# A nanobody against a Bacteroidota RNA polymerase alpha C-terminal domain-containing protein

The target is an RNA polymerase alpha subunit C-terminal domain-containing protein from Bacteroidota.

Target sequence: MIMNKQAQTHPIATLETTVEFREACRKHGFETFEELLEIQSEDLTGKYCFSMHNLMEFVEIARKLGLEDEIKEGDWW

Starting nanobody, numbered sequentially along the chain: QVQLQESGGGLVQAGGSLRLSCAASGGTFSIGRMGWFRQAPGKEREFVAASNLLLDRTYYADSVRGRFTISRDNAKNTVYLEMNSLKPEDTAVYYCAAQGFDGRASPNSEYWTFWGQGTQVTVSS

Here is the predicted structure of the unmutated complex.
Amino acid sequence: MIMNKQAQTHPIATLETTVEFREACRKHGFETFEELLEIQSEDLTGKYCFSMHNLMEFVEIARKLGLEDEIKEGDWW
Amino acid sequence: QVQLQESGGGLVQAGGSLRLSCAASGGTFSIGRMGWFRQAPGKEREFVAASNLLLDRTYYADSVRGRFTISRDNAKNTVYLEMNSLKPEDTAVYYCAAQGFDGRASPNSEYWTFWGQGTQVTVSS
């Protein structure tokens, strides 16, 4: 179980995305947007090979959902 | 190759203000964060402030929080550091720095790939 019963989830299949974004998610088995939010953004582009365009789309989707503040970024300053 | 050019340094009295600018050129599409470090004589280079250019987030060292403000103009590939309530302890060479969008977000200077030549800020008492 990767879902928290206390948290709302957004299946990627239900989101308005480019084909390229869905393909990037499918390659690594990401099914919900919340799974991406749990990953450090620099790991999305590094470990999970998201392009800059994929990362930009990820941020845009987070903004539309009101989840931009949930995006994780490396060591906090 | 990304190139960074600082400007705006100088001599200012304690309590005064100064605005630094850093213009980025070459390969700038790949830049994810820009920021400022400083180095006083005999001290290690230390983080001052940074802007995540994609997320609209800003970060400050505790020593400058509330006095310094980083801002940016993406159309010009430029970041600014507004320095207010300056103290003699702020005297240093200020360096603009940048990292790629796939770089580790960190105040540790070793993770910052591109550097300007530095601009001297001197705060007299």

Every structure and binding effect here is a computer model's best estimate, not a measurement.

## CDR2 and the target's Glu73

The first variant combined Asn52 to Arg, Leu54 to Ile and Arg57 to Ile, which was predicted to hurt binding badly. In the starting design, Asn52 hydrogen-bonded to the target's Glu73, Leu54 lay against target Leu55, Met56 and Val59, and Arg57 hydrogen-bonded to the backbone of target Glu68 and Ile71. With all three replaced, the binder could not be placed reliably. The starting design remained the template, the best design so far and the base for the next variant.

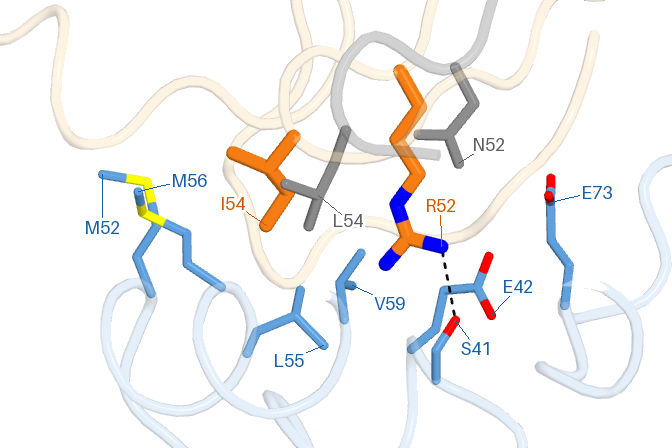
Leu54 to Ile and Asn52 to Arg near target Leu55, Met56, Val59 and Glu73, with old side chains gray, new ones orange and target residues blue. The close-ups each come from a single predicted structure, whose polar contacts are dashed; only those that persist from model to model count as bonds in the text.

The predicted affinity with Asn52 to Tyr and Arg104 to His trailed the template's. Tyr52 hydrogen-bonded to target Ser41 instead of Glu73. In CDR3, Arg104's salt bridge to target Asp75 gave way to glancing contacts from the shorter, mostly neutral histidine. The binder's Arg33 also lost its salt bridge to Glu73, so this acidic stretch may have been left short of partners.

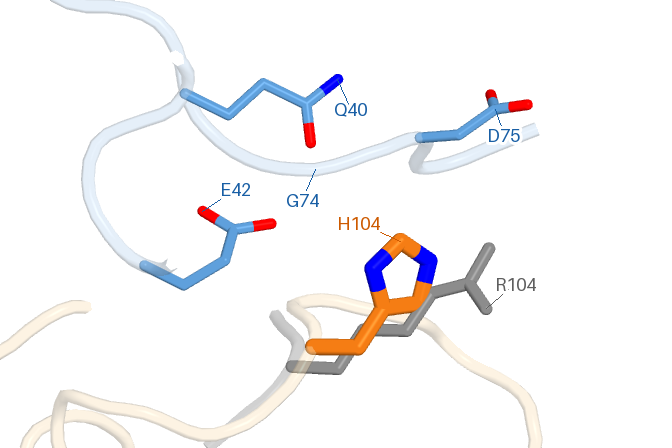
Arg104 to His beside target Gln40, Glu42, Gly74 and Asp75.

## Charges around the rim

With Asp56 to Gly and Asp102 to Gly, the binder was expected to track the template closely. Removing Asp56 cost a salt bridge to target Arg63 but also took a negative charge away from target Glu68, and the two effects may have cancelled. Position 102 only grazed target Glu42 and Thr45, before and after. Neither glycine was kept.

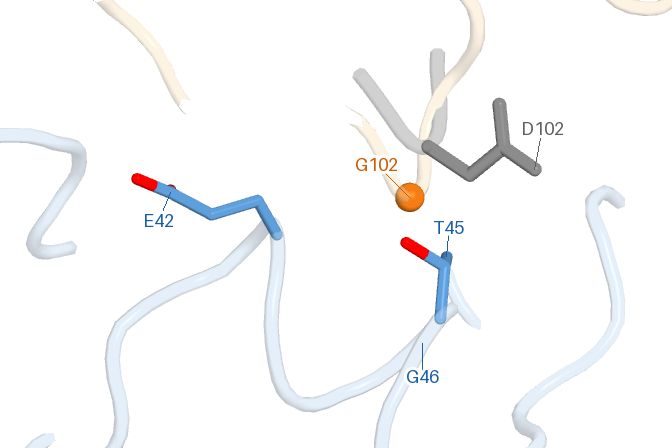
Asp102 to Gly near target Glu42, Thr45 and Gly46.

Together, Asp56 to Glu, Tyr59 to His and Ser106 to Glu increased the predicted affinity. His59 preserved the tyrosine's hydrogen bond to target Glu73 and its contacts with target Trp76 and Trp77 using a smaller ring. Glu56 only brushed target Arg63, and Glu106 found no consistent partner. The binder settled a little differently, and its Arg33 gained a salt bridge to target Glu42, a possible source of the improvement. All three substitutions entered the template.

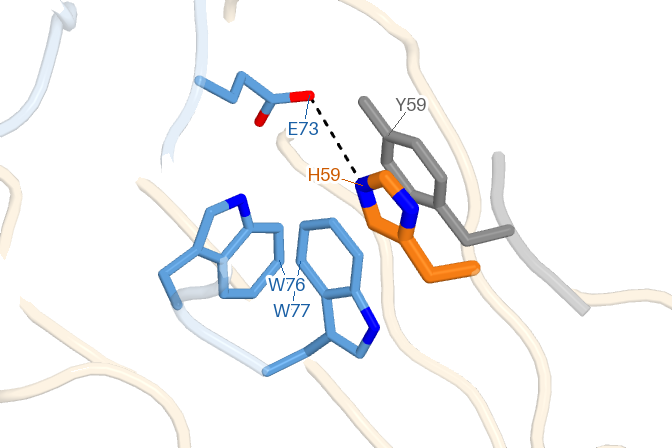
Tyr59 to His with target Glu73, Trp76 and Trp77.

The variant with Phe29 to Asp and Gly32 to Glu, both in CDR1, seemed in the model to bind more strongly than the template. Phe29 had been resting against target His53, whereas Asp29 merely skimmed target Met52, and Glu32 skimmed target Leu55. Such faint contacts hardly explain a gain. The binder did move, however, bringing its Phe101 against target Leu55 and its Ala50 against target Trp77. Both substitutions were carried forward.

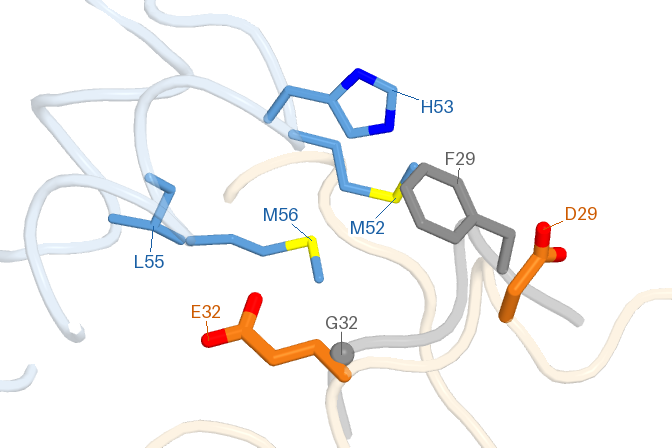
Phe29 to Asp and Gly32 to Glu near target Met52, His53, Leu55 and Met56.

## The CDR2 tip and the target's Val59

Next came Leu54 to Asp, Leu55 to Ile and Glu106 to Tyr, a set predicted to hurt binding severely. The binder's two leucines had covered a nonpolar patch, with Leu54 on the target helix bearing Val59 and Leu55 between target Val59, Ile71 and Glu73. Neither replacement held on. The binder docked another way, with Tyr106 occupying the surface its Leu55 had left. Burying aspartate against nonpolar side chains is costly, which may have contributed.

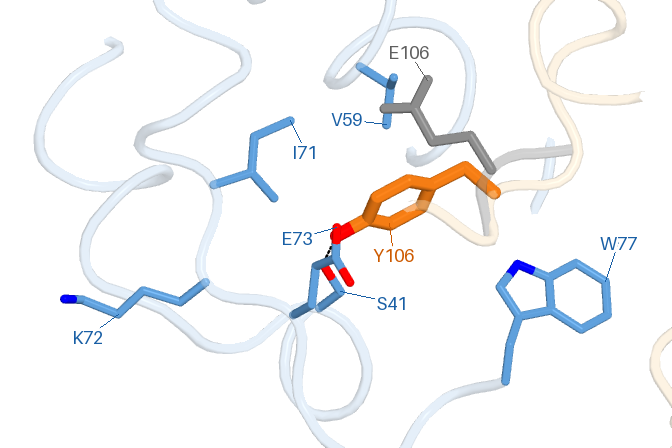
Glu106 to Tyr near target Ser41, Val59, Ile71 and Glu73, with the old binder laid onto the new pose.

The computed affinity with Leu55 to Ala and Gly103 to Asp fell far short of the template's, and no dependable docking emerged. Alanine is probably too short to fill the leucine's place by target Val59 and Ile71. Gly103 had been just within reach of target Glu42, so an aspartate there could also have brought repulsion.

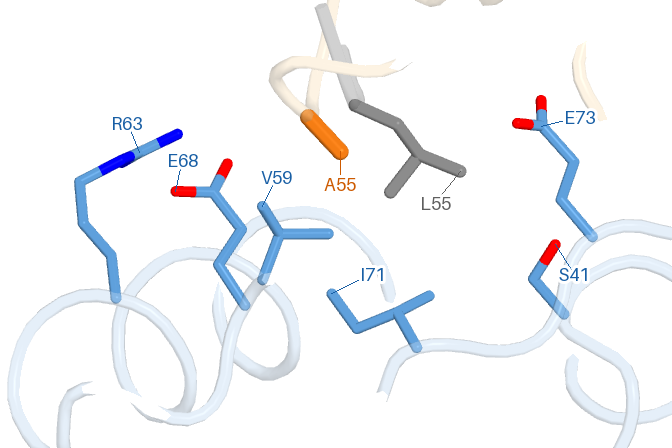
Leu55 to Ala among target Val59, Arg63, Ile71 and Glu73.

With Ser30 to Arg and Asn52 to Lys, the binder was expected to underperform the template by a wide margin. Ser30 had only grazed target Met52, while Asn52 had hydrogen-bonded to target Glu73. Lysine might seem a natural partner for glutamate, yet the model found no convincing complex. The site may need asparagine's compact shape more than a positive charge.

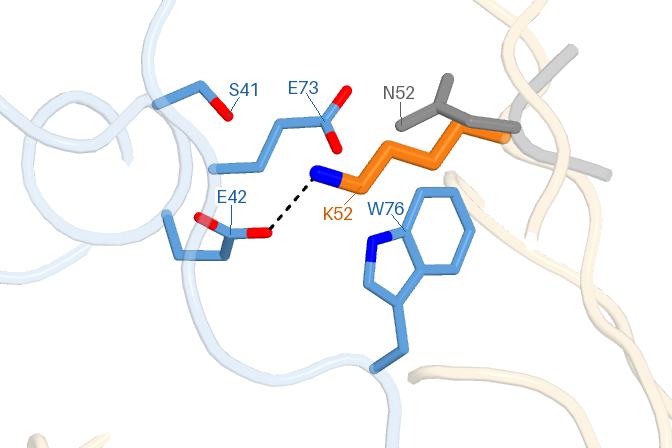
Asn52 to Lys near target Ser41, Glu42, Glu73 and Trp76.

Pairing Asn52 to Asp with Leu54 to Asn sharply decreased the predicted affinity. Aspartate has asparagine's shape but normally cannot donate a hydrogen bond, and Asp52 left target Glu73 for Trp76. Polar Asn54 retained only a faint touch on target Met56. As the binder slid, its Leu55 abandoned target Ile71 and Glu73 and took over Leu54's backbone hydrogen bond to target Arg63.

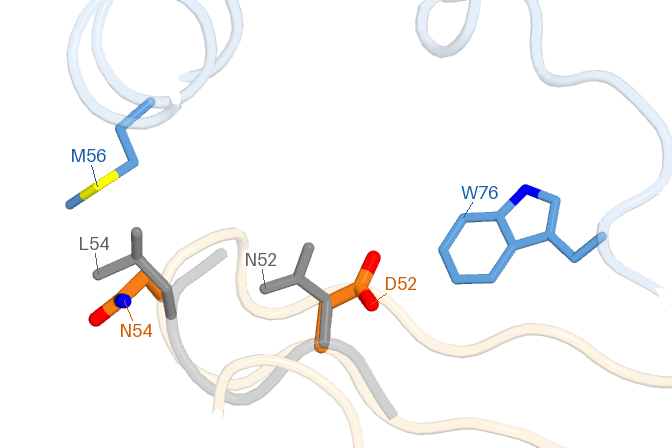
Leu54 to Asn and Asn52 to Asp with target Met56 and Trp76, the old binder laid onto the new pose.

The variant carrying Leu54 to Ile, Leu55 to Arg and Gly103 to Phe appeared in the model to bind far less strongly than the template. Its position on the target was uncertain, so any explanation is tentative. Isoleucine branches closer to the backbone than leucine, arginine brought charge to the patch at target Val59 and Ile71, and phenylalanine added bulk near target Glu42 and Thr45.

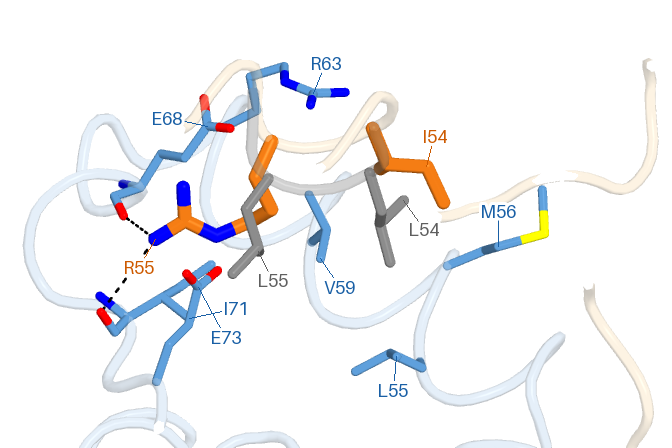
Leu55 to Arg and Leu54 to Ile by target Leu55, Met56, Val59, Ile71 and Glu73.

## The target's Glu42 and terminal tryptophans

Asp102 to Thr and Glu106 to Lys were evaluated together and were predicted to help binding. Thr102 lightly touched target Glu42 and Thr45, where the aspartate had made no lasting contact. Lys106 lay against target Trp76, as the glutamate had, and a few contacts elsewhere disappeared. The contacts do not account for the gain, but removing two negative charges and adding a positive one plausibly suited this acidic surface. Both substitutions joined the template.

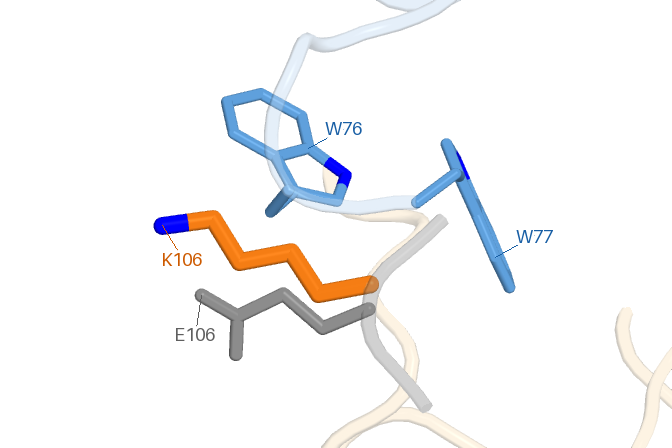
Glu106 to Lys beside target Trp76 and Trp77.

The predicted affinity with Arg57 to Met and His59 to Lys lagged far behind the template's. Arg57 had by now added a salt bridge with target Glu73 to its backbone hydrogen bonds, and methionine could supply neither, simply leaning on Glu73. Lys59 touched target Trp76 but gave up the histidine's contacts with Glu73 and Trp77. Glu73 thus lost two polar partners, a likely reason for the drop.

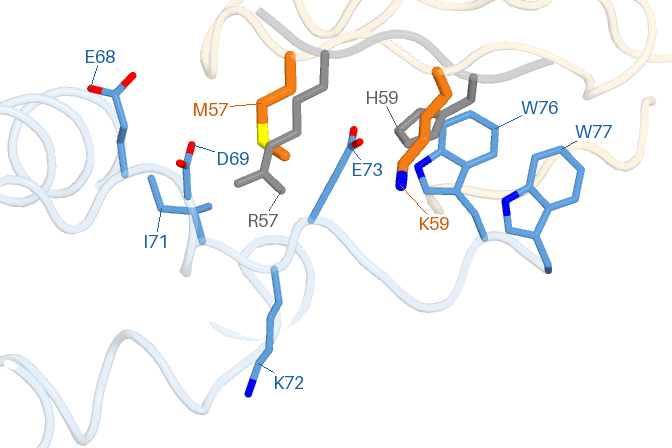
Arg57 to Met and His59 to Lys along target Glu68, Ile71, Glu73, Trp76 and Trp77.

With Asp29 to Ser, His59 to Tyr and Lys106 to Ser, the binder was expected to perform far below the template. Ser29 changed little at target Met52. Tyr59 still hydrogen-bonded to target Glu73 but lay against Trp76 instead of Trp77, and Ser106 scarcely reached Trp76. The binder's Arg33 and Arg57 lost salt bridges to target Glu42 and Glu73, respectively. Restoring the starting residues at 59 and 106 may therefore have disturbed the surrounding network.

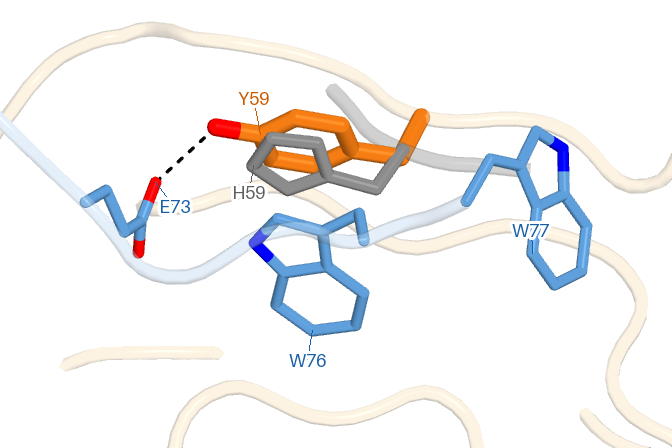
His59 to Tyr with target Glu73, Trp76 and Trp77.

Combining Asn52 to Tyr with Thr102 to Ser greatly decreased the computed affinity. As before, Tyr52 hydrogen-bonded to target Ser41 instead of Glu73, while Ser102 lost the threonine's light contacts. The binder shifted, and a salt bridge that its Glu56 had been making with target Arg63 broke. Two setbacks with different companions suggest that tyrosine fits poorly here.

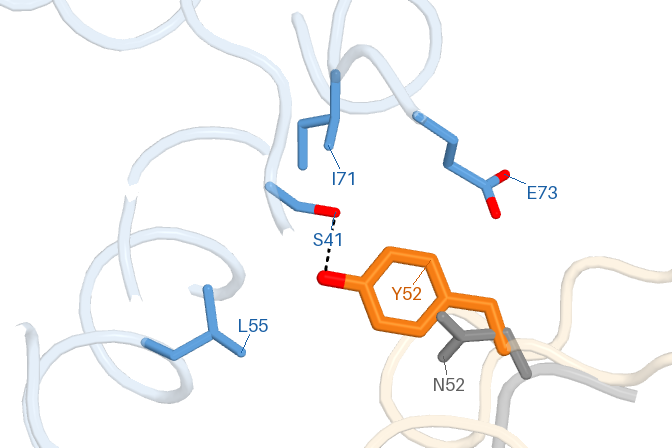
Asn52 to Tyr near target Ser41, Leu55, Ile71 and Glu73.

## Around the target's Met52 and Trp77

The variant with Asp29 to Ala, Ser30 to Asn and Leu54 to Gln seemed, by prediction, to bind much more weakly than the template. It could not be docked with any certainty. The two CDR1 residues had only skirted target Met52, so the likelier cause was trading leucine for a polar amide on target Leu55, Met56 and Val59, although position 29 may also have mattered.

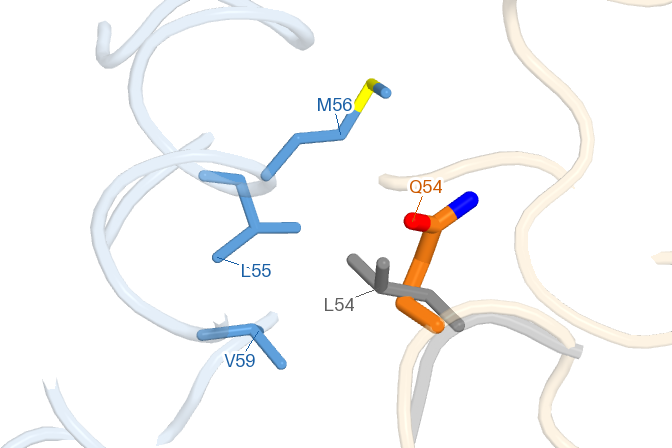
Leu54 to Gln facing target Leu55, Met56 and Val59.

Asp29 to His was evaluated with Gln99 to Asn, and the pair was predicted to hurt binding heavily. The old residues had made only marginal contact, with target Met52 and Trp77 respectively, and the new ones made none that persisted. Those losses seem too small to explain the result. The effect may have been indirect, since the binder's Arg33 let go of both target Glu42 and Trp77.

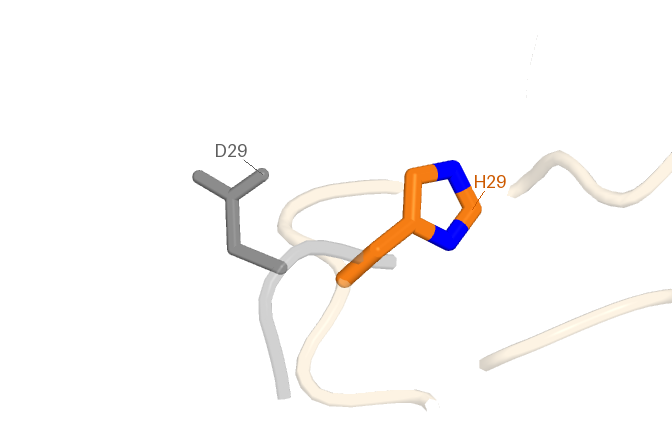
Asp29 to His, with no target residue close enough to be drawn.

The modelled affinity with Gly103 to Ala and Pro107 to Leu was far below the template's. Leu107 kept the proline's contacts with target Trp76 and Trp77 and added a backbone hydrogen bond to Trp76, while Ala103 only brushed target Glu42. However, the binder's Arg33 and framework Phe47 both lost Trp77, and Arg33 lost its salt bridge to Glu42. Glycine and proline have unusual backbone preferences, so replacing them may have reshaped CDR3.

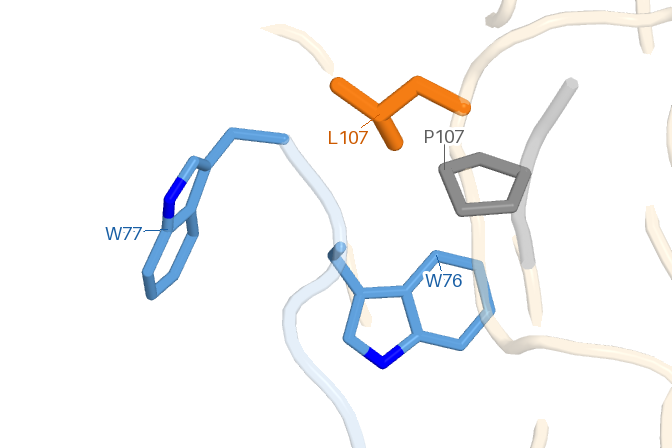
Pro107 to Leu against target Trp76 and Trp77.

With Ala50 to Ser, Leu54 to Phe and Gly103 to Tyr, the binder was predicted to fall well behind the template. Phe54 reached target Met52, Leu55 and Met56 but lost Val59 and the backbone hydrogen bond to Arg63. Ser50 and Tyr103 found no stable partners. The binder's Asn52 also released target Glu73, and its Leu55 left Val59, suggesting that the larger ring unseated CDR2.

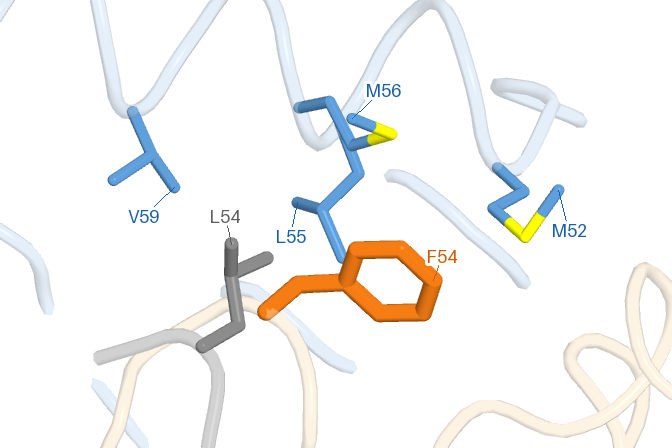
Leu54 to Phe with target Met52, Leu55, Met56 and Val59.

Together, His59 to Phe, Gly103 to Asp and Pro107 to Asp steeply decreased the predicted affinity. Phe59 lay against target Glu73, Trp76 and Trp77 but could not hydrogen-bond to the glutamate. Neither aspartate held a contact, so the proline's grip on both tryptophans was gone, and the binder shifted. Extra negative charge near this acidic surface probably added to the loss.

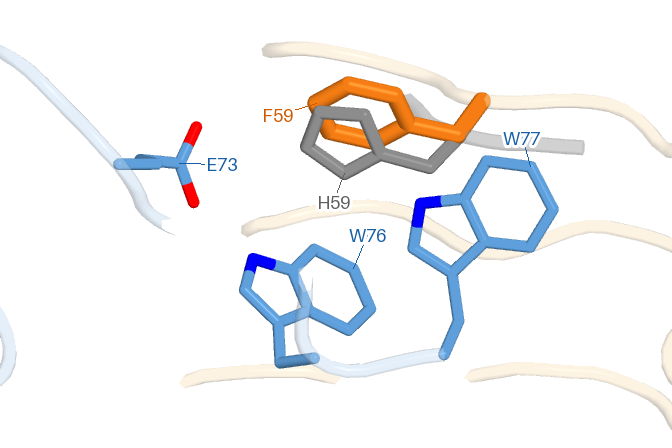
His59 to Phe with target Glu73, Trp76 and Trp77.

## What this target wants from a binder

The best design was the template completed by Asp102 to Thr and Glu106 to Lys. It had a confidently modelled interface and was predicted to bind far better than the start. Its net substitutions were Phe29 to Asp, Gly32 to Glu, Asp56 to Glu, Tyr59 to His, Asp102 to Thr and Ser106 to Lys.

Final sequence: QVQLQESGGGLVQAGGSLRLSCAASGGTDSIERMGWFRQAPGKEREFVAASNLLLERTHYADSVRGRFTISRDNAKNTVYLEMNSLKPEDTAVYYCAAQGFTGRAKPNSEYWTFWGQGTQVTVSS

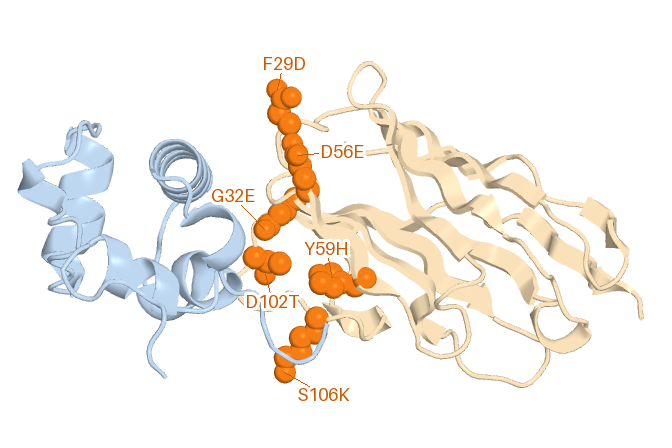
The whole final complex, with the target pale blue, the binder pale orange and side chains that differ from the start as orange spheres.

No substitution was tested alone, so these lessons rest on recurring patterns. The predictions favor leucines at binder positions 54 and 55, covering the target's nonpolar patch of Leu55, Met56, Val59 and Ile71, with the binder's Phe101 alongside on target Met52 and Leu55. Every variant that changed either leucine fared far worse, even when the replacement was hydrophobic.

Around target Glu73, they favor well-placed hydrogen-bond donors and positive charges: the binder's compact Asn52, His59, Arg57 and Arg33, which also bridges to target Glu42. Every variant replacing Asn52 lost ground, including those with lysine or arginine.

Target Trp76 and Trp77 are best met by rings and long side chains, here the binder's Phe47, His59, Lys106, Pro107 and Trp112, with Gly103 left intact in CDR3. The predictions argue against new acids at binder positions 52, 54, 103 and 107, but accept them at 29, 32 and 56. Even lightly touching residues deserve care, since every variant that replaced Asp29 was predicted to bind much more weakly.